# Designing a nanobody against a protein adenylyltransferase

The site on this protein adenylyltransferase poses a problem of mixed chemistry. It takes in helix, strand and a glutamate-rich loop, with hydrophobic, polar and charged groups side by side. A binder must cover nonpolar surface while compensating each polar group for the water it displaces. Every structure and outcome here is computed, so all statements about binding are predictions.

Target sequence: MKTLSEIHSILSTYKEELRKRYKVKDIGIFGSYVRGEEEEKSDLDILVDFEKDAEIGLLEFVNMENYLSDLLGIKVDLVEKPVLKPRIGRNILKEVIYL

Starting nanobody (VHH): QVKLQESGGGLVQPGESLTLSCAVSVRDFDPVLMGWYRQAPGKQREMVASIYGNGRTRYLDSVKGRFTVSRDNTKNTVKLQMNSLKPEDTAIYYCNAWAKEDNRLYEYWGQGTQVTVSS

Co-folded model of the target and the binder:
Amino acid sequence: MKTLSEIHSILSTYKEELRKRYKVKDIGIFGSYVRGEEEEKSDLDILVDFEKDAEIGLLEFVNMENYLSDLLGIKVDLVEKPVLKPRIGRNILKEVIYL
Amino acid sequence: QVKLQESGGGLVQPGESLTLSCAVSVRDFDPVLMGWYRQAPGKQREMVASIYGNGRTRYLDSVKGRFTVSRDNTKNTVKLQMNSLKPEDTAIYYCNAWAKEDNRLYEYWGQGTQVTVSS
């Protein structure tokens, strides 16, 4: 099981590739891994926001989620920042750690 | 500027105990994760023990039951109680912290303190 610091380091190394390949503006980690509550089967919650000129469809979004899952060896639950609902999103935005 | 300062290292005999302490130079330090790494000559640095802000701990398998990490949030200190020390525990021990600032994570290291367990 990877630690928060290991996940942070890997994603930081690939940040520029994610920007070029998927037009990622911002990417962050939230959820159980940030709170130290993760279990062996826990999904890794990743928050993403794309550049305004990005036209990311469902297929590309799923491909990115799978790419990140393969890269990290952990099932990634990719969440898009503008889709966050106000009440739940407030808590996520408070705890999120951007890369 | 955040600085980590280790203390408590030294030379001991097998079976003895040491307590390492790490003090943080600033009061408003908000660490997500603090802990201890060690590096023996010719080996890679390895995590020994870590503690989250919520008190959850993690240990290297070879030190479980012998080492205890604890954290005093009021003094921004982390301690490593090392019992039943063995020669293979000989290493430089480094304090490590990951702290959140403006929703970004920053890593900090101390200078290290030598622990030597005589054979």
């Amino acid at each position: 099981m990877k630690t928060l610091s290991e996940i942070h380091s890997i994603l930081s190394t690939y940040k520029e590739e994610l920007r070029k390949r998927y037009k990622v503006k911002d990417i962050g980690i939230f959820g159980s891994y940030v709170r130290g509550e993760e279990e062996e089967k826990s999904d890794l919650d990743i928050l993403v926001d794309f550049e305004k000129d990005a036209e990311i469809g469902l297929l590309e979004f799923v491909n990115m989620e799978n790419y990140l899952s393969d890269l990290l060896g952990i099932k990634v639950d990719l969440v898009e920042k503008p889709v966050l609902k106000p009440r739940i999103g407030r808590n996520i935005l408070k705890e999120v750690i951007y890369l | 500027q955040v600085k980590l300062q280790e203390s408590g290292g030294g030379l001991v005999q097998p079976g003895e105990s040491l307590t390492l302490s790490c003090a943080v130079s600033v009061r408003d330090f908000d660490p997500v994760l603090m802990g201890w790494y060690r590096q023996a000559p010719g080996k890679q640095r390895e995590m020994v023990a870590s503690i989250y802000g919520n008190g959850r701990t993690r240990y290297l398998d070879s030190v479980k039951g012998r080492f205890t990490v604890s954290r005093d949030n009021t003094k921004n200190t982390v301690k490593l109680q090392m019992n039943s020390l063995k020669p293979e525990d000989t290493a430089i021990y480094y304090c490590n912290a990951w702290a959140k600032e403006d929703n970004r994570l920053y890593e900090y290291w101390g200078q290290g303190t030598q622990v030597t367990v005589s054979s």

Numbering runs sequentially along each chain rather than following an antibody scheme. A script chooses the substitutions, all in the binder, and each design is compared with the incumbent, the best design so far. The first incumbent is the starting nanobody, which has no reliable modelled pose.

## 1. Y52G, R58K, N103Y

Combining Y52G and R58K in CDR2 with N103Y in CDR3 gives a design that scores below the start. The substitutions remove a ring, exchange one cation for another and replace an amide with a ring. Neither sequence docks convincingly, so contacts offer no explanation and no single substitution can be blamed. The start remains the incumbent.

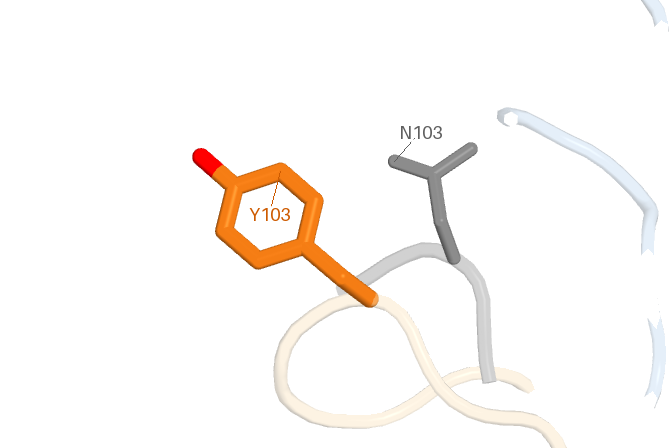
N103Y, with the old binder laid onto the new pose and no target residue near enough to draw; close-ups show old side chains in gray, new ones in orange and target residues in blue. In every panel, a dashed line is a polar contact in that particular model; the text follows the consensus of the predictions, so the two can differ.

## 2. R58Y

With R58Y in CDR2, predicted affinity increases. A defined pose emerges, in which binder Tyr58 rests against target Thr3 and hydrogen-bonds to target Glu38. Its ring and hydroxyl may help by linking the target's N terminus to the acidic loop, although there is no dependable arginine pose for comparison. R58Y is carried forward.

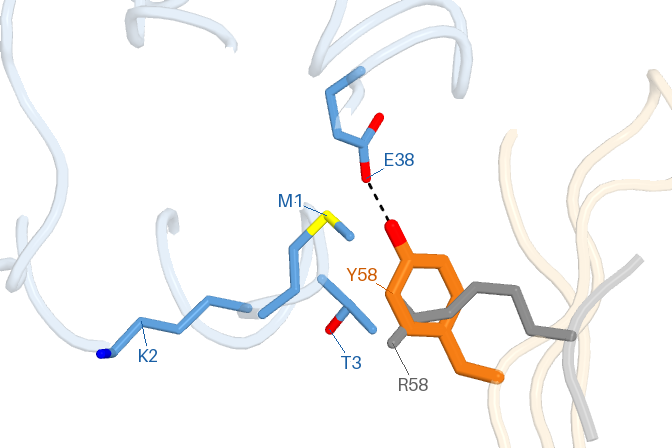
R58Y with target Met1, Lys2, Thr3 and Glu38.

## 3. W98L

W98L in CDR3 is expected to hurt badly. Binder Trp98 lies against Ser5 and His8 of the target's first helix, and with leucine the model no longer settles on a pose. In this background, the broad indole may supply surface that the interface cannot spare. The incumbent stands.

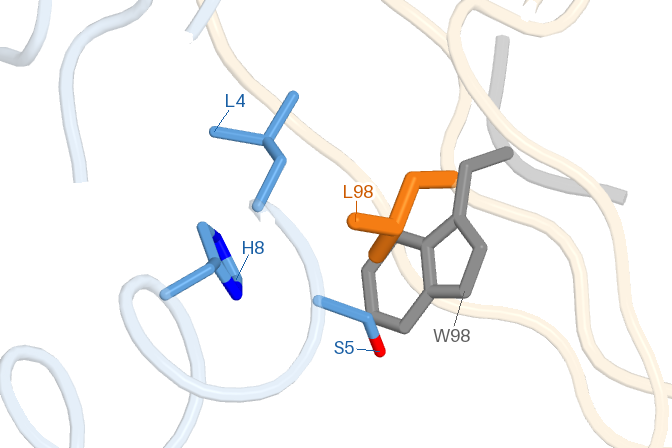
W98L with target Leu4, Ser5 and His8.

## 4. W98L, N103R, L105F

When W98L comes with N103R and L105F, all in CDR3, the modelled interface improves. Binder Leu98 touches target Leu4 and His8, where tryptophan touched Ser5 and His8. Binder Phe105 keeps leucine's contacts with target Leu4, His8 and Ile97, extends to Ile29 and Leu99, and pairs its backbone with that of target Tyr98.

Binder Asn103 hydrogen-bonds to the backbone of target Leu93, Lys94 and Val96. Its replacement, arginine, reaches Lys94, Glu95 and Val96 and retains a backbone pairing with target Tyr98. Elsewhere, binder Leu33 meets target Leu4 and Ser5, and binder Tyr37 bonds to Ser5, while binder Lys100 gives up its bonds to the target backbone.

The larger residue at 105 may compensate for the smaller one at 98, but this design cannot apportion credit. All three substitutions are kept.

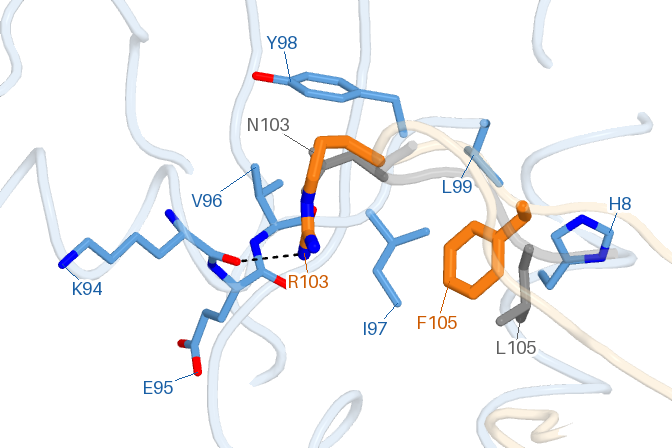
N103R and L105F with target His8 and the stretch from Lys94 to Leu99.

## 5. F105Y

F105Y in CDR3 causes a large decrease in predicted affinity. Binder Phe105 sits among target Leu4, His8, Ile29, Ile97 and Leu99, whereas the tyrosine design has no trustworthy pose. The added hydroxyl probably either crowds this largely hydrophobic pocket or is buried without a partner. Phenylalanine stays.

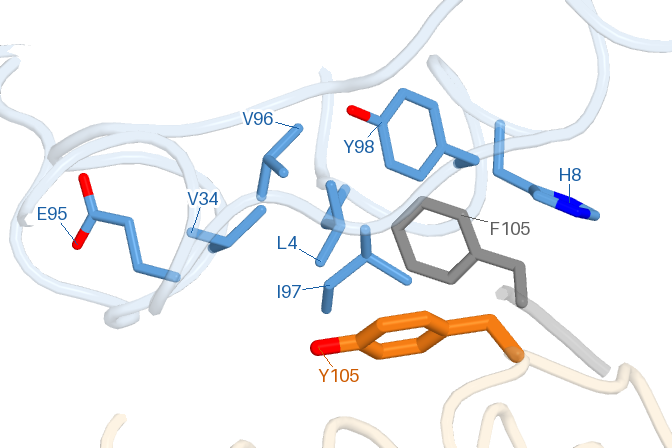
F105Y laid onto the earlier pose, with target Leu4, His8, Val34 and Glu95 through Tyr98.

## 6. L33T, K100F, R103V

The design with L33T in CDR1 and K100F and R103V in CDR3 scores far below the incumbent. No pose can be assigned with confidence. In the incumbent, binder Leu33 covers target Leu4 and Ser5, binder Lys100 touches target Ile97, and binder Arg103 bonds to the backbone of target Lys94 through Val96.

Threonine offers less nonpolar surface, phenylalanine adds rigid bulk, and valine has no side-chain hydrogen-bond donor. Any of these could be responsible, and none is kept.

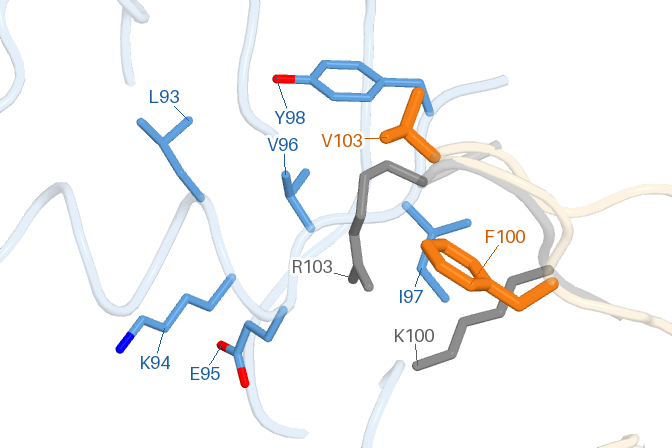
R103V and K100F laid onto the earlier pose, with target Leu93 through Tyr98.

## 7. E107Q

E107Q in CDR3 is expected to help. Binder Glu107 merely rests against target His8. Glutamine hydrogen-bonds to target His8 and Ser9, and both contacts Ser5 and bonds to its backbone. The amide is about the size of the carboxylate, but it can donate hydrogen bonds and costs less to desolvate, which plausibly suits this polar helix face.

The framework contacts shift too. Binder Tyr37 moves its hydrogen bond from target Ser5 to Thr3 and touches Glu6, while binder Met47 moves from target Glu6 to Thr3. Binder Leu33 loses touch with target Ser5. This design becomes the incumbent.

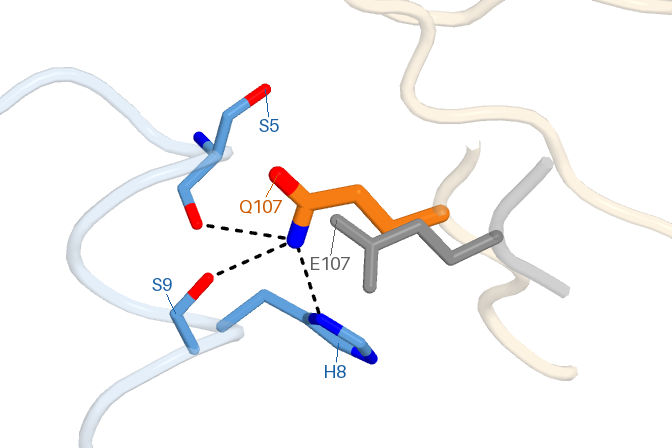
E107Q with target Ser5, His8 and Ser9.

## 8. R56N

After R56N in CDR2, the modelled interface deteriorates. Binder Arg56 forms a salt bridge with target Glu38 and hydrogen-bonds to the backbone of Gly36 and Glu38. Asparagine makes no lasting contact, and the nanobody adopts a different pose. A short, neutral side chain apparently cannot hold the acidic loop as a long cation does. Arginine is retained.

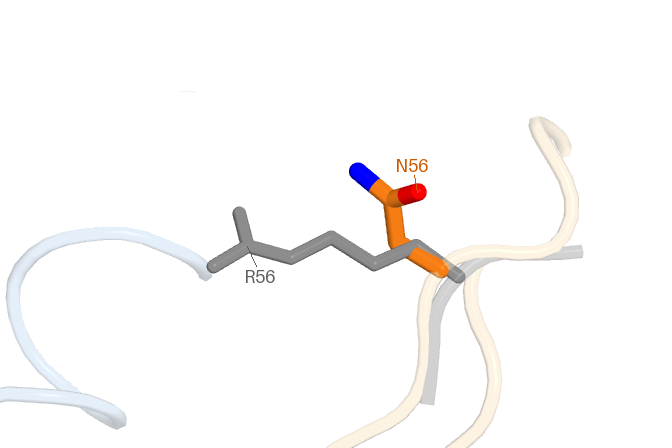
R56N, with the old binder laid onto the new pose and no target residue close enough to show.

## 9. D30S, R56N, Q107H

Predicted affinity decreases sharply with D30S in CDR1, R56N in CDR2 and Q107H in CDR3. The pose becomes uncertain. Binder Asp30 has no persistent contact to lose, but the other substitutions replace residues that grip the target's acidic loop and first helix. R56N is already unfavorable alone, and the further decline cannot be divided between D30S and Q107H. The incumbent is unchanged.

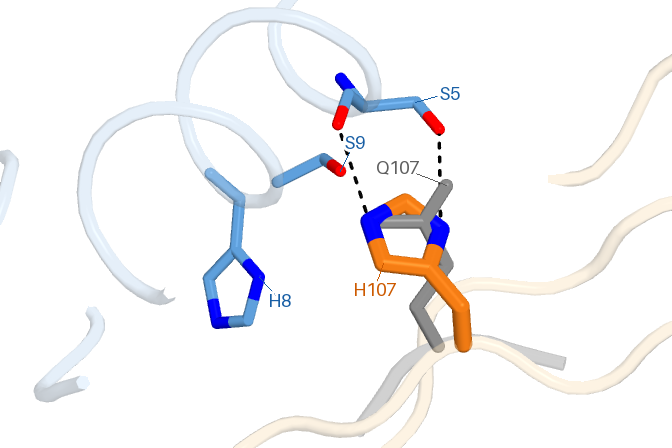
Q107H with target Ser5, His8 and Ser9.

## 10. Y52E

Y52E in CDR2 scores far below the incumbent. Binder Tyr52 lies over target Gly36 and Glu38 and hydrogen-bonds to Glu38. The glutamate design docks differently, with Glu52 bonding to target Ser5 and the backbone of Glu6, close to Glu6's own negative charge. Losing the ring and presenting an acid to an acidic loop probably both disfavor the earlier pose. Tyrosine stays.

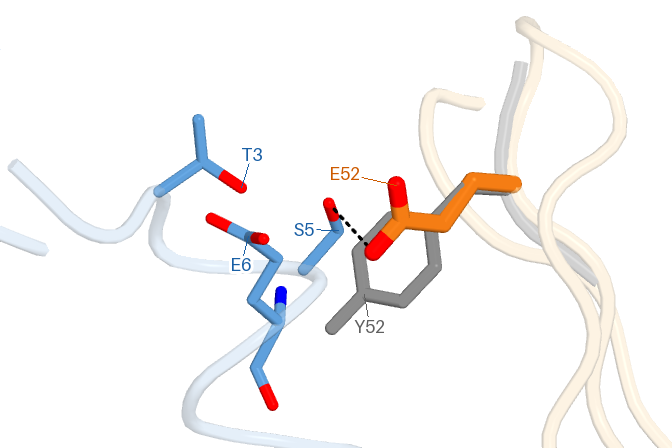
Y52E, with the old binder laid onto the new pose, near target Thr3, Ser5 and Glu6.

## 11. K100A

With K100A in CDR3, the modelled interface improves. Lysine and alanine both touch target Ile97, so the contacts do not explain the gain. One possibility is that a methyl group suffices here and avoids confining a flexible, charged chain beside a hydrophobic residue. K100A joins the incumbent.

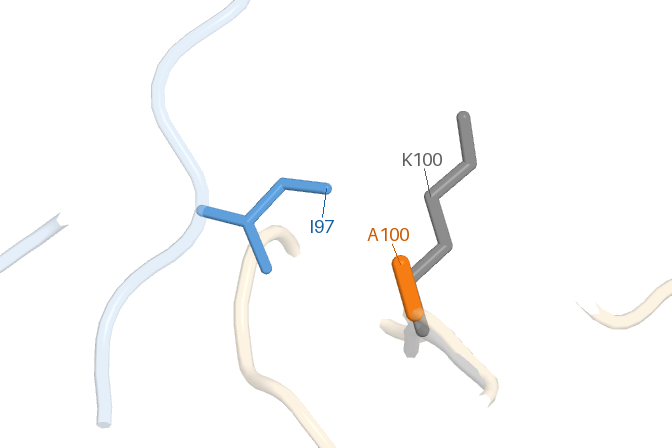
K100A with target Ile97.

## 12. F105L

F105L in CDR3 is expected to hurt substantially. Binder Leu105 preserves the backbone pairing with target Tyr98 and the contacts with His8 and Ile97, and its backbone gains a hydrogen bond to His8. However, it no longer reaches target Leu4 or Ile29. Leucine seems to underfill the pocket, at a cost the new bond does not repay. Phe105 remains.

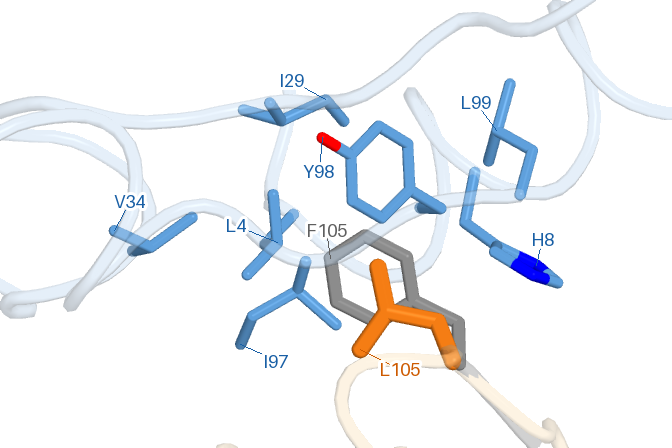
F105L with target Leu4, His8, Ile29, Val34, Ile97, Tyr98 and Leu99.

## 13. Y58R

Y58R restores the starting residue in CDR2, and predicted affinity increases. Both side chains touch target Met1, but arginine replaces tyrosine's hydrogen bond and packing at target Glu38 with a salt bridge.

This reverses the preference seen in design 2. Perhaps tyrosine helps establish a pose when CDR3 fits poorly, while the charge pair is worth more once CDR3 is well anchored. Arg58 is carried forward.

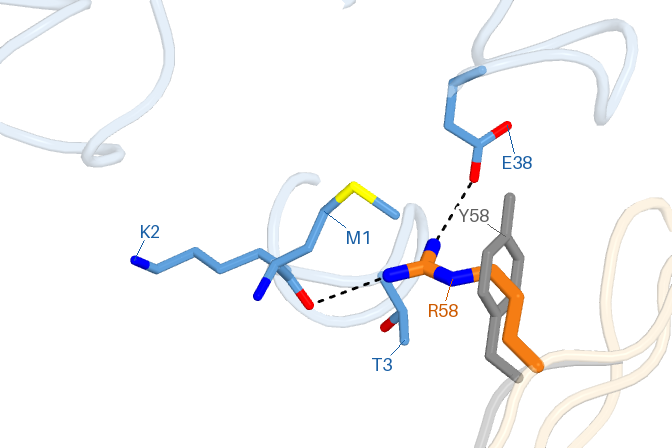
Y58R with target Met1, Lys2, Thr3 and Glu38.

## 14. F105L

Made in the Arg58 background, F105L scores below the incumbent. Binder Leu105 again gains a backbone bond to target His8 and loses Leu4 and Ile29. Binder Arg103 adds a bond to the backbone of target Leu93, while binder Arg104 comes away from target Tyr98. The penalty is smaller than in design 12, but its recurrence supports the idea that the pocket needs the ring. The substitution is dropped.

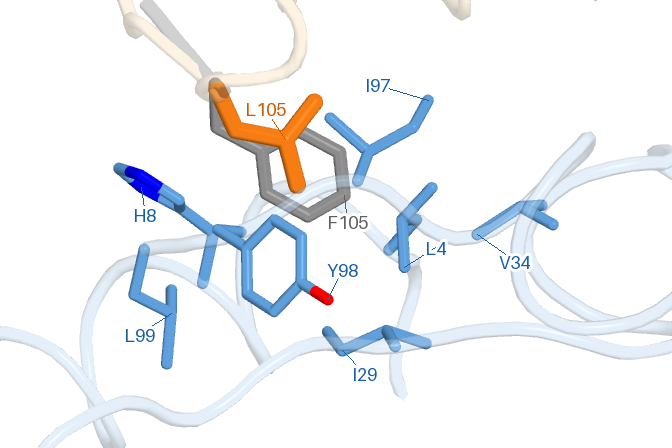
F105L in the Arg58 background, with target Leu4, His8, Ile29, Val34, Ile97, Tyr98 and Leu99.

## 15. R56L

R56L in CDR2 makes the modelled interface deteriorate severely. No credible pose remains. Leucine can reproduce neither binder Arg56's salt bridge to target Glu38 nor its bonds to the loop's backbone. Together with the asparagine result, this suggests that the position needs reach, donors and positive charge. The incumbent keeps Arg56.

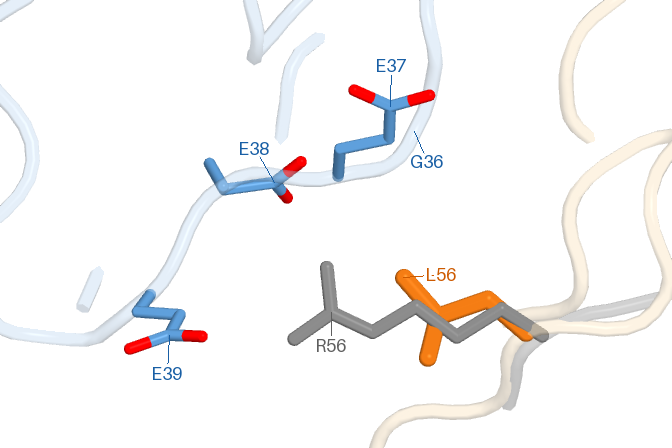
R56L laid onto the earlier pose, with target Gly36, Glu37, Glu38 and Glu39.

## 16. Y52K

Predicted affinity decreases with Y52K in CDR2. Binder Lys52 forms a salt bridge with target Glu38, touches Gly36 and bonds to its backbone, but lacks tyrosine's packing against Glu38. Binder Asn54 loses its bond to the backbone of target Arg35, while binder Leu33 regains contact with target Ser5.

With binder Arg56 and Arg58 already paired with that glutamate, another cation may add less than the ring provides. Lysine and glutamate both fare worse than tyrosine, which points to shape as well as charge. Tyr52 stays.

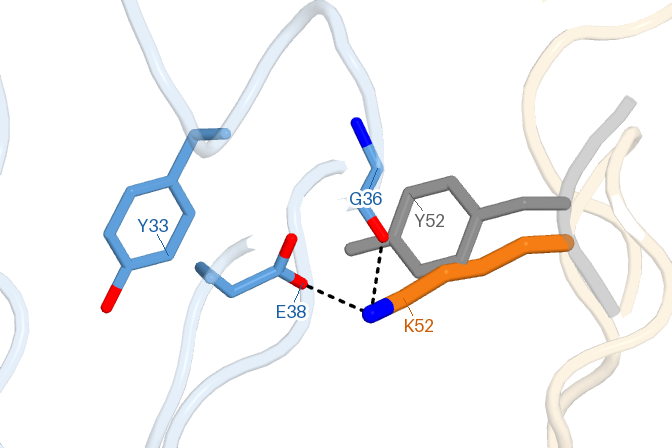
Y52K with target Tyr33, Gly36 and Glu38.

## The resulting nanobody

Design 13 is the best overall. It scores far above the start and has a confidently predicted interface. Its net substitutions, all in CDR3, are W98L, K100A, N103R, L105F and E107Q.

Final sequence: QVKLQESGGGLVQPGESLTLSCAVSVRDFDPVLMGWYRQAPGKQREMVASIYGNGRTRYLDSVKGRFTVSRDNTKNTVKLQMNSLKPEDTAIYYCNALAAEDRRFYQYWGQGTQVTVSS

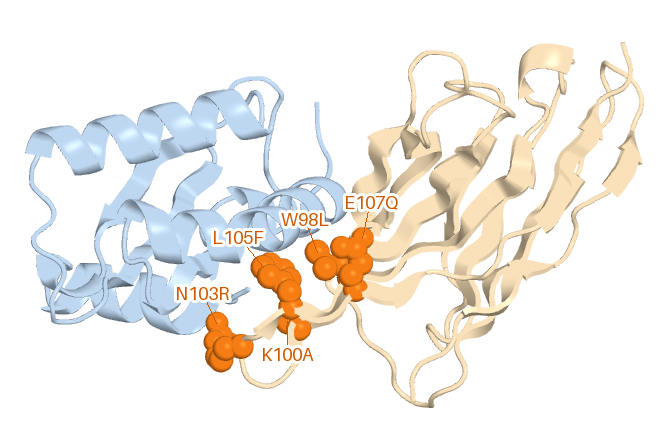
The whole final complex, with the target in pale blue, the binder in pale orange and side chains that differ from the start as orange spheres.

## What this target wants

The predictions favor phenylalanine at binder position 105, filling the pocket of target Leu4, His8, Ile29 and Ile97. Both the smaller leucine and the more polar tyrosine are expected to hurt. Binder Leu98 and Ala100 border this patch, though Leu98 is favored only in combination with Arg103 and Phe105. Those two residues pair with the backbone of target Tyr98, and Arg103 also bonds to the preceding backbone, although its own contribution is never isolated.

On the target's first helix, the models prefer a neutral amide to an acid at binder position 107, where glutamine engages Ser5, His8 and Ser9. At the loop around target Glu38, they favor tyrosine at binder position 52, arginine at 56 and, with the improved CDR3, arginine at 58. They disfavor asparagine or leucine at 56 and either charge in place of the ring at 52. Preferences at 58 and 98 depend on the surrounding sequence, so both deserve retesting whenever the rest of the interface changes.